Client: My target is diadenosine hexaphosphate hydrolase: MATPDFIRTLRASAGNQLLWLPGVTALVFDDEDRVLLGRRSDTGRWALIGGIPDPGEQPAACAVREVYEETAVRCVAERIVLVQALDPVRYDNGDVCQYMDTTFYCRAVGGEARVNDDESLDVGWFSLDALPDLNEFALFRIKQAMSDTVTWFDPTA

My starting minibinder is: ESFVERIRRIVDEMMNNKDYTPEEKMEIVEELFEVVRKLMRRDLDDPEAYEEYEEAYDFLTEVFRELLRELFREQQ

In silico complex, binder last:
């Protein structure tokens, strides 16, 4: 997904300053409890599906939309797994962002997983005992989805 | 004992403790991640220290992945 128009507008006024943005992550499981992952063209690495809500878009709707846009899988968001403020990210062009992430547990209800955007190299379903190399962000989210149904949040002040 | 060696020793003791569940082991690893992240932020300008912290971070990631695999097998 290219940079959303509303962010380009903000950057025109804010320059490279920190933008505090909403973000969503989707943990999509099929009936065999495999997780849906996408392989990103920019990194070559497997990752969870996610994105930035458009202005006025509900977080769950964003998660479902991003999953379809990237993978052609239709899903329903069933619960919030966690809410977490992420560390700031500095991009190569000097832009700084920090996201408040909401991660949803989603159940696949249709569609066949395939590359459906210009920024994915591959898409696939992975059994939890055969996950590809994933970073801490993804592994922690998968763990939280498996452990219980209570929404996790960082309790530290 | 280097920082990486200390992290490896703590993990080894944890993994050999049969009284811990995979969830409990993952909680310990999460605490170790927090320690490592704090050190990485603190010592960003010290390449030798930062490299050692990155090595510890990568090691912890692999341990966590193994524990997650074990957790899944217990739930099936």
């Amino acid at each position: 997904m290219a940079t959303p128009d509303f962010i380009r507008t903000l950057r025109a006024s804010a320059g490279n300053q920190l933008l505090w943005l909403p973000g969503v992550t989707a943990l999509v499981f099929d009936d065999e409890d495999r997780v849906l992952l996408g392989r990103r063209s920019d990194t070559g690495r497997w990752a969870l599906i996610g994105g930035i809500p458009d202005p006025g878009e509900q977080p769950a709707a964003c998660a479902v939309r991003e999953v379809y846009e990237e993978t052609a899988v239709r899903c329903v968001a069933e619960r919030i797994v966690l809410v977490q403020a992420l560390d700031p990210v500095r991009y190569d062009n000097g832009d700084v962002c920090q996201y408040m992430d909401t991660t949803f547990y989603c159940r696949a209800v249709g569609g066949e997983a395939r590359v459906n955007d210009d920024e994915s190299l591959d898409v696939g379903w992975f059994s939890l005992d055969a996950l590809p190399d994933l970073n801490e962000f993804a592994l922690f989210r998968i763990k939280q989805a498996m452990s219980d149904t209570v929404t996790w949040f960082d309790p530290t002040a | 004992e280097s920082f990486v060696e200390r992290i490896r020793r703590i993990v080894d003791e944890m993994m050999n403790n049969k009284d811990y569940t995979p969830e409990e082991k993952m909680e310990i690893v999460e605490e170790l991640f927090e320690v490592v992240r704090k050190l990485m932020r603190r010592d960003l300008d010290d390449p030798e220290a930062y490299e050692e912290y990155e090595e510890a971070y990568d090691f912890l990631t692999e341990v966590f992945r193994e524990l997650l695999r074990e957790l899944f097998r217990e739930q099936q």

Consultant: Every structure and effect on binding here is a computed estimate, presumably sensible but not measured.

Client: What happens with E30S and Q75R in the binder?

Consultant: This mutant scores about level with the parent, the best design so far. In binder helix 2, E30 packs against target F140 and forms a salt bridge with K143, while serine only grazes F140. In helix 3, R75 keeps the glutamine's hydrogen bond to the backbone of target M146. The salt bridge seems dispensable, at least in this pairing.

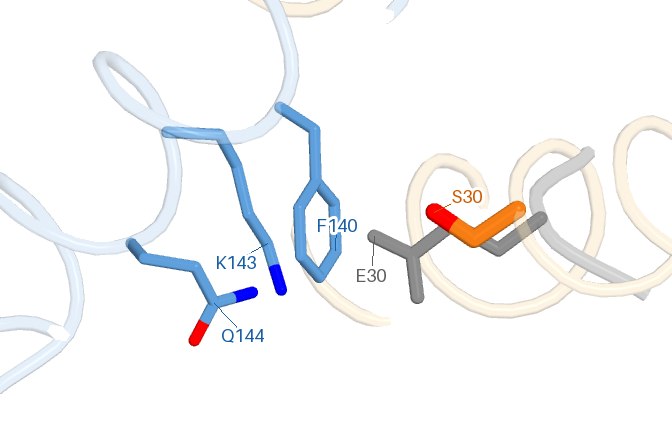
E30S beside target F140, K143 and Q144, with the old side chain gray, the new one orange and target residues blue. Only one of the repeated predictions is pictured each time, with dashes for its possible hydrogen bonds; only those that persist from model to model count as bonds in the text.

Client: What about T61W with Q75L?

Consultant: It comes out far behind, with no reliable binding pose predicted. T61 in helix 3 lightly brushes target L134, E136 and L139, where tryptophan may not fit. Leucine also lacks the polar side chain of Q75, so either swap could be responsible.

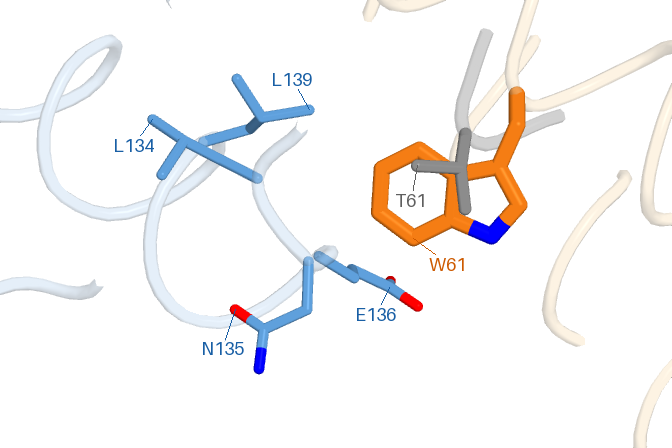
T61W with target L134, N135, E136 and L139.

Client: How do F72M and Q76R fare?

Consultant: Predicted affinity decreases. F72 in helix 3 rests on target L128, D129 and M146, and methionine keeps all but D129. Binder L68, L71 and Q75 also lose their contacts with M146, suggesting that this end of the helix sits less snugly. Position 76, at the tail, has no lasting contact either way.

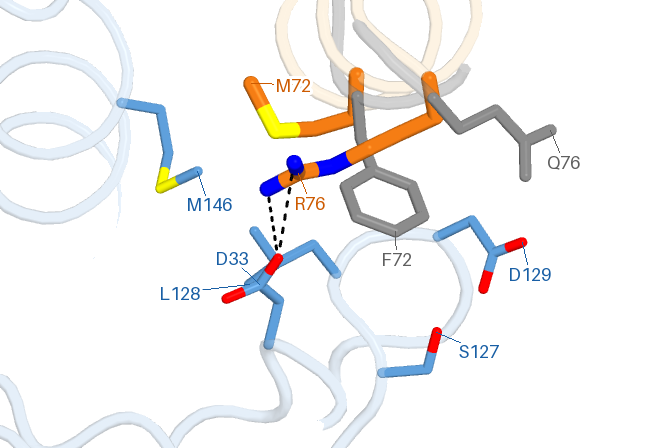
F72M and Q76R with target D33, S127, L128, D129 and M146.

Client: And L71M with F72P?

Consultant: The mutant is far inferior by the score, and its placement is uncertain. Both original residues lie against target M146. Proline lacks the backbone hydrogen a helix needs and may distort helix 3, though the methionine could contribute too.

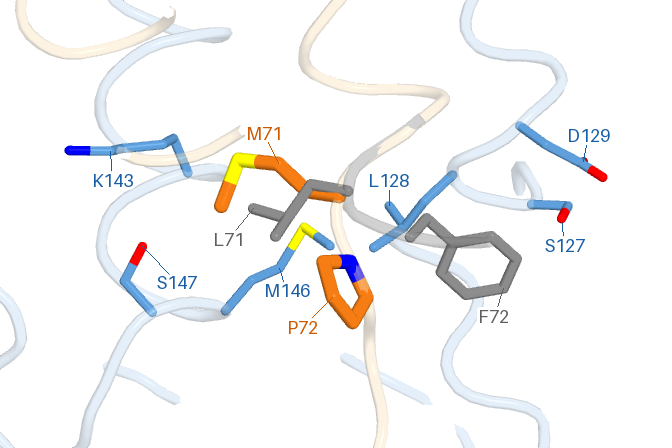
F72P and L71M, laid onto the parent's pose, with target S127, L128, D129, K143, M146 and S147.

Client: What do F33Y and R37G do?

Consultant: Together they score below the parent. Both sit in helix 2 facing target E136. Tyrosine packs there as phenylalanine does, but glycine gives up R37's salt bridge. Losing that charge pair, and adding a flexible residue to a helix, could explain the drop.

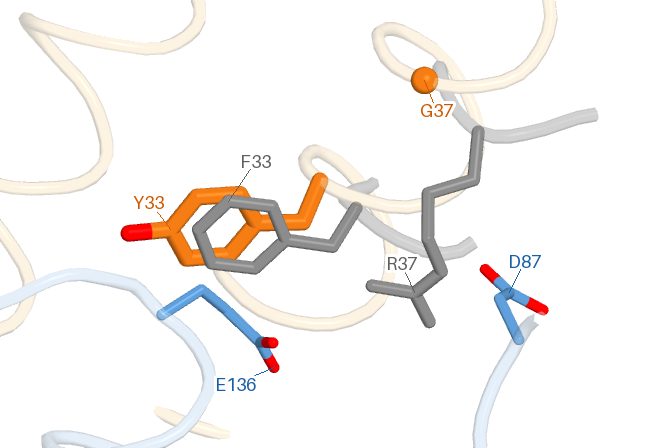
F33Y and R37G with target D87 and E136.

Client: How about R73Q and Q75F?

Consultant: This pair comes out behind in the prediction. Neither residue at 73 holds a contact, and F75 cannot make the side-chain hydrogen bond to target M146. Binder L68 trades I142 and M146 for L139, and L71 leaves M146, so helix 3 appears to shift.

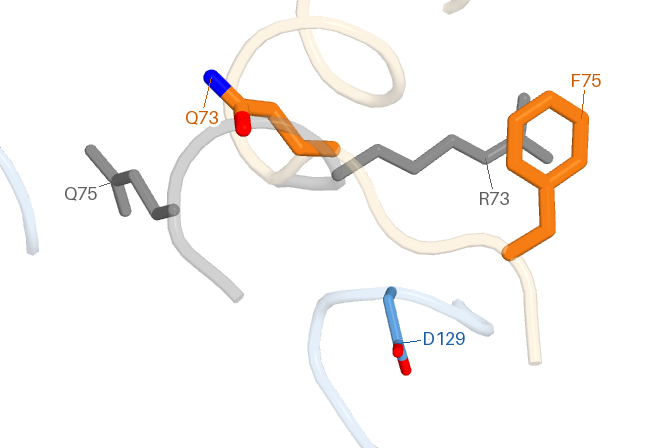
Q75F and R73Q near target D129, with the old binder laid onto the new pose.

Client: What is the result of E30D with F33L?

Consultant: It is inferior by the score. The shorter aspartate still touches target F140, but loses the K143 salt bridge and sits near the likewise negative E136. That repulsion may matter. L33 keeps the packing on E136, though without an aromatic ring.

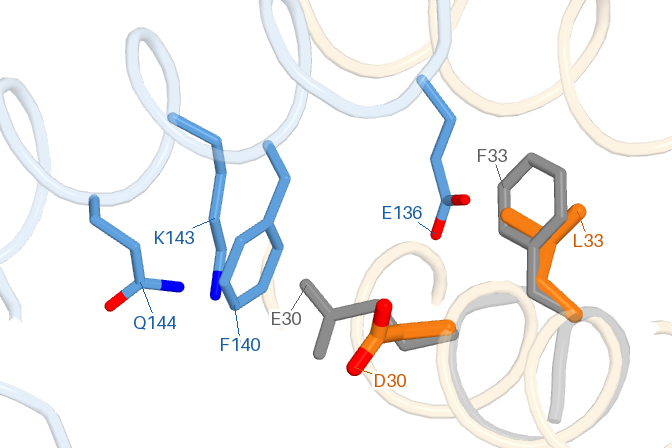
E30D and F33L with target E136, F140, K143 and Q144.

Client: And F64V with L71M?

Consultant: Predicted affinity decreases sharply, and no dependable pose emerges. F64 in helix 3 covers target L139, F140 and K143. Valine is smaller and less suited to a helix, so it probably leaves that largely greasy patch exposed. L71M, beside target M146, appears in both this and the proline mutant and may share the blame.

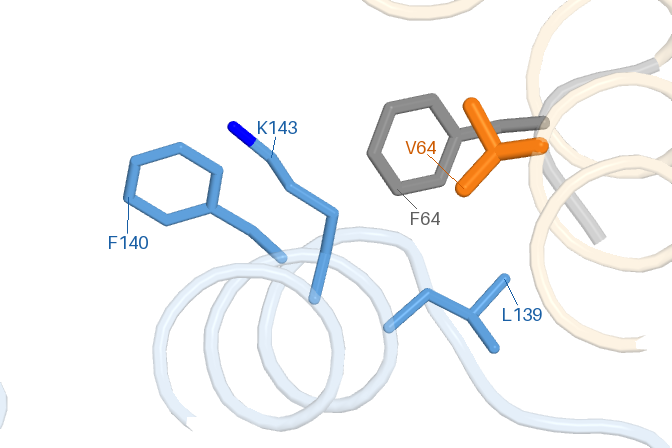
F64V with target L139, F140 and K143.

Client: What follows from L68F and L71H?

Consultant: Predicted affinity is essentially unchanged. L68 contacts target I142, K143 and M146, whereas phenylalanine leaves M146 and adds L131 and L139. H71 also lets go of M146. Binder R65 gains a hydrogen bond to the L134 backbone, while Y57 loses E136 and F64 loses K143. The gains and losses seem to cancel.

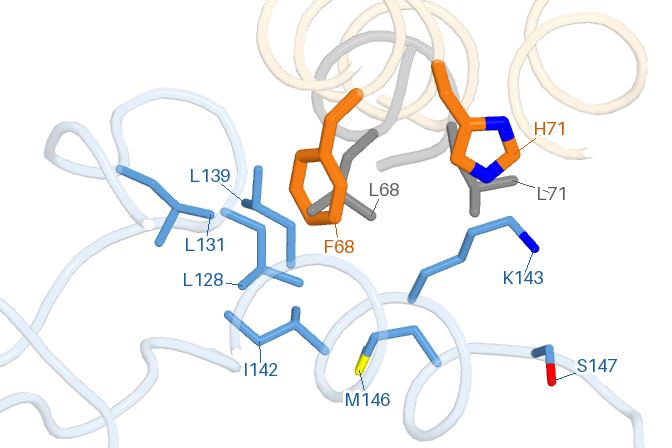
L68F and L71H with target L128, L131, L139, I142, K143, M146 and S147.

Client: How does F33M with R73H compare?

Consultant: It scores far below the parent, without a trustworthy pose. Flexible methionine replaces the ring resting on target E136, while R73 has no persistent contact to lose. Those contacts do not explain so large a fall.

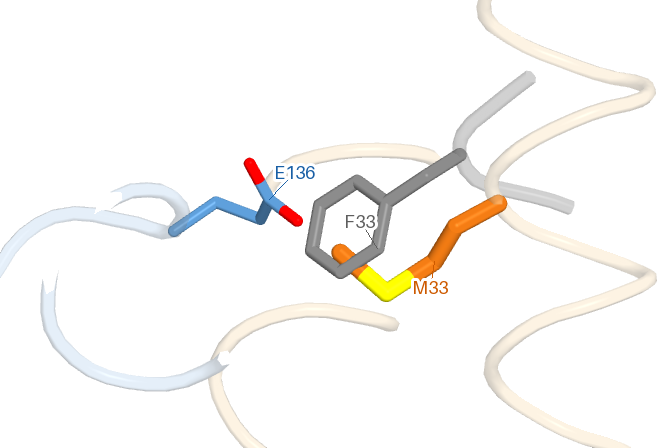
F33M with target E136.

Client: What about E34K and F72A?

Consultant: This mutant comes out ahead and becomes the parent. Position 34 in helix 2 has no stable contact before or after. A72 keeps target L128 and D129 but drops M146. Binder L68 gains L139, and Q75 loses its hydrogen bond. A small residue may let helix 3 settle more comfortably, although the charge reversal at 34 could also help.

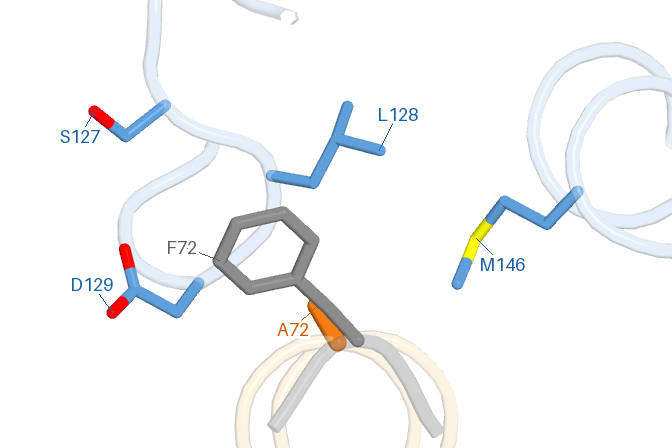
F72A with target S127, L128, D129 and M146.

Client: And F64I with R65F?

Consultant: They are far inferior by the score, and the pose is unresolved. Isoleucine removes the ring over target L139, F140 and K143. Next door, R65 touches L139 and forms a salt bridge with D133, which phenylalanine cannot do. Either loss, or the bulky ring at 65, might be at fault.

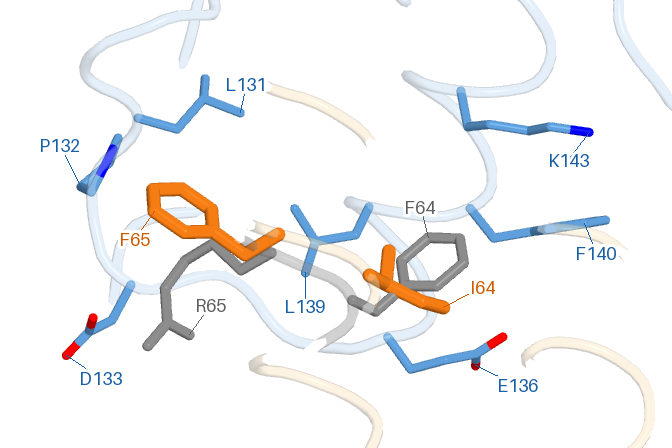
R65F and F64I with target L131, P132, D133, E136, L139, F140 and K143.

Client: What happens with E30K and R65T?

Consultant: Predicted affinity decreases. K30 still packs on target F140 but cannot pair with the positive K143, which binder E27 takes up instead. T65 loses D133 and scarcely reaches L139, and binder T61 loses its contact with N135. The two swaps' effects cannot be separated.

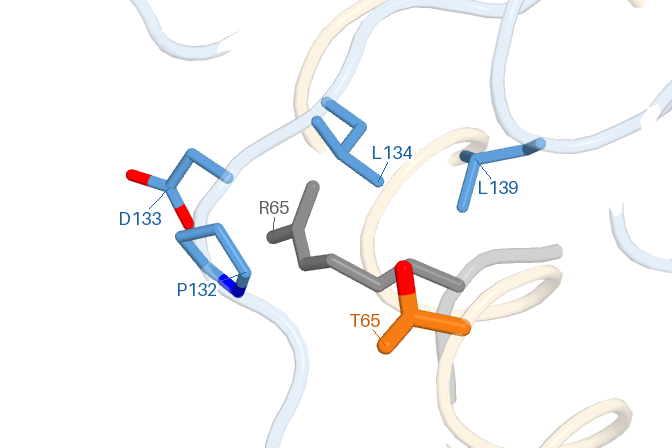
R65T with target P132, D133, L134 and L139.

Client: How do E30M and F33Y fare?

Consultant: They score below the parent. M30 retains target F140 without the K143 salt bridge, and Y33 retains E136. Since the serine mutant tolerates losing that bridge, the tyrosine is a suspect: both mutants carrying it fall behind, though neither isolates it.

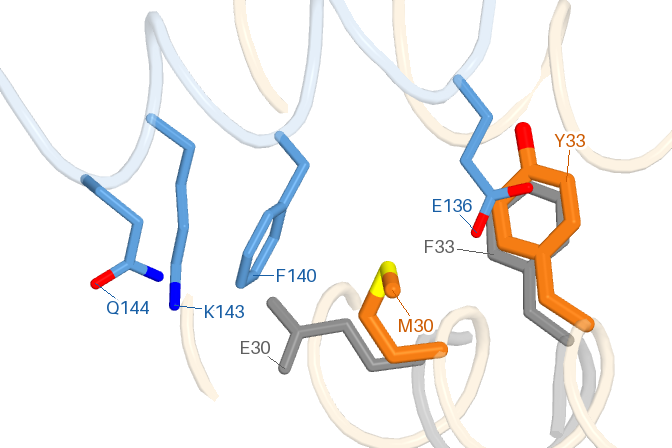
E30M and F33Y with target E136, F140, K143 and Q144.

Client: What do A72L and R73S do?

Consultant: The mutant comes out behind. Leucine keeps target L128 and exchanges D129 for M146, while S73 loses a faint touch on D129. Binder L68 and L71 come off M146, and R65 packs less against D133. As with methionine, a flexible, greasy side chain at 72 may displace its neighbors from M146.

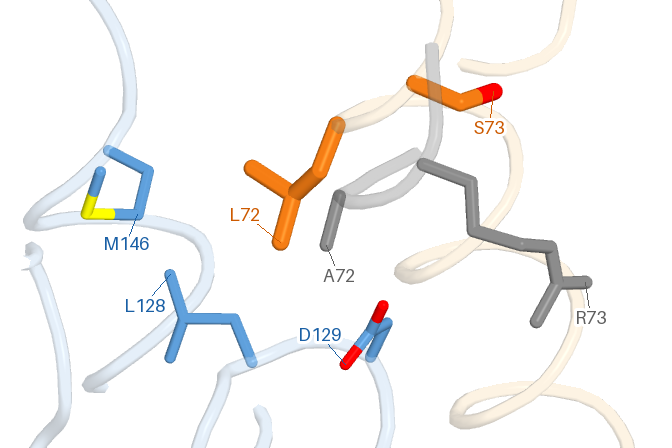
A72L and R73S with target L128, D129 and M146.

Client: And R41A with F64D?

Consultant: These score far below the parent, with no convincing pose. R41 in helix 2 only skims target D87 in this parent, so alanine gives up little contact. The likelier cause is aspartate, which puts a charge where a ring covered target L139 and F140.

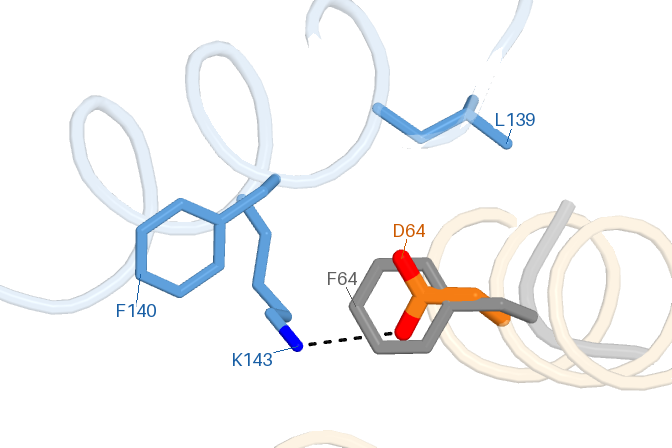
F64D with target L139, F140 and K143.

Client: What is the result of R42E and R65S?

Consultant: Predicted affinity increases greatly, and both swaps carry forward. Loop position 42 makes no regular contact with either charge. S65 gives up target D133, salt bridge included, but packs on L139, which threonine hardly reaches. A small, unbranched residue may fit better here, but the contacts do not account for the size of the gain, and R42E may contribute.

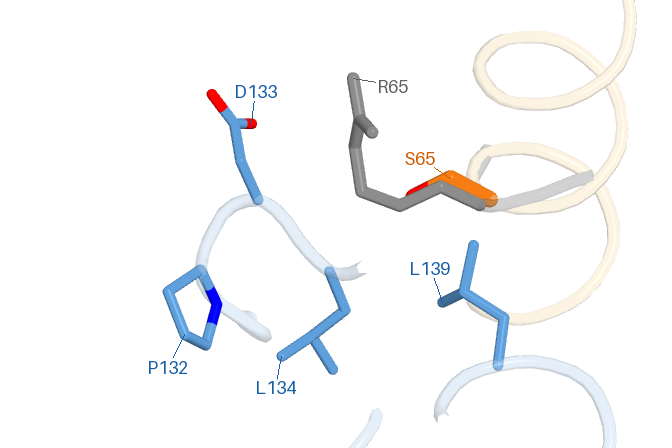
R65S with target P132, D133, L134 and L139.

Client: How about E27R with F64T?

Consultant: It comes out far behind in the prediction. In helix 2, R27 loses the glutamate's slight contact with target K143. T64 keeps L139 but loses F140 and K143. Binder R37 gains packing on E136, yet S65 leaves L139, and L68 leaves I142 and M146. Removing the ring probably loosens helix 3 more widely.

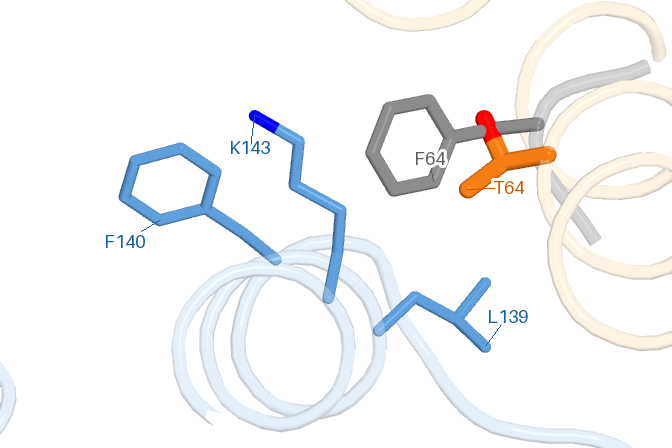
F64T with target L139, F140 and K143.

Client: What about F64Y and R69K?

Consultant: The pair is superior by the score and becomes the parent. Y64 keeps an aromatic ring on target L139 and F140, though it loses K143. Further along helix 3, K69 still touches D129 and packs against L131, replacing the arginine's hydrogen bond to that backbone. Both swaps preserve the general chemistry, and neither can take the credit alone.

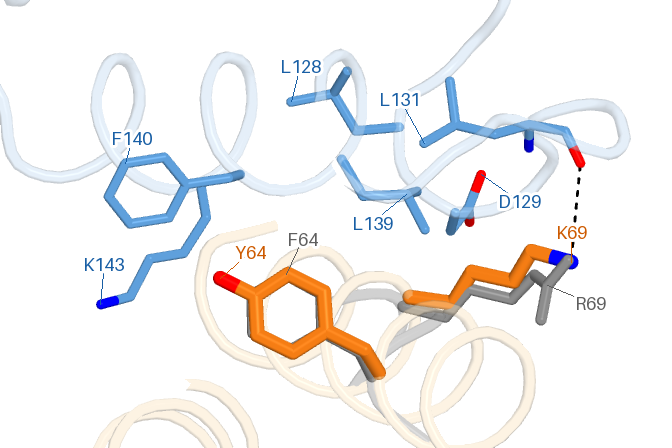
F64Y and R69K with target L128, D129, L131, L139, F140 and K143.

Client: Which design is best overall?

Consultant: That last mutant, which scores far above the start and has a confidently predicted interface. It carries E34K, R42E, F64Y, R65S, R69K and F72A: ESFVERIRRIVDEMMNNKDYTPEEKMEIVEELFKVVRKLMREDLDDPEAYEEYEEAYDFLTEVYSELLKELAREQQ

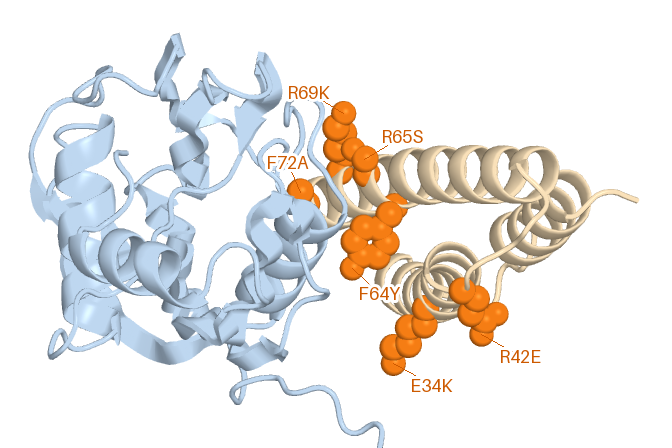
The final complex, with the target pale blue, the binder pale orange and side chains that differ from the start as orange spheres.

Client: What does this target want from a binder?

Consultant: The predictions favor hydrophobic cover from helix 3: an aromatic residue at 64 over target L139 and F140, and a large greasy one at 68 spanning L131, L139, I142, K143 and M146. Around these, the best design has L71 on M146, small residues at 65 and 72, and K69 and Q76 against D129.

They also favor surrounding target E136 with binder F33, a positive R37 and a hydrogen-bonding Y57. M26 and E30 meet target K143, although the E30 salt bridge appears optional.

The predictions argue against nonaromatic residues at 64, replacing F33, tryptophan at 61, aspartate at 30, and proline, leucine or methionine at 72. Because every mutant carries two swaps, each of these preferences is an inference.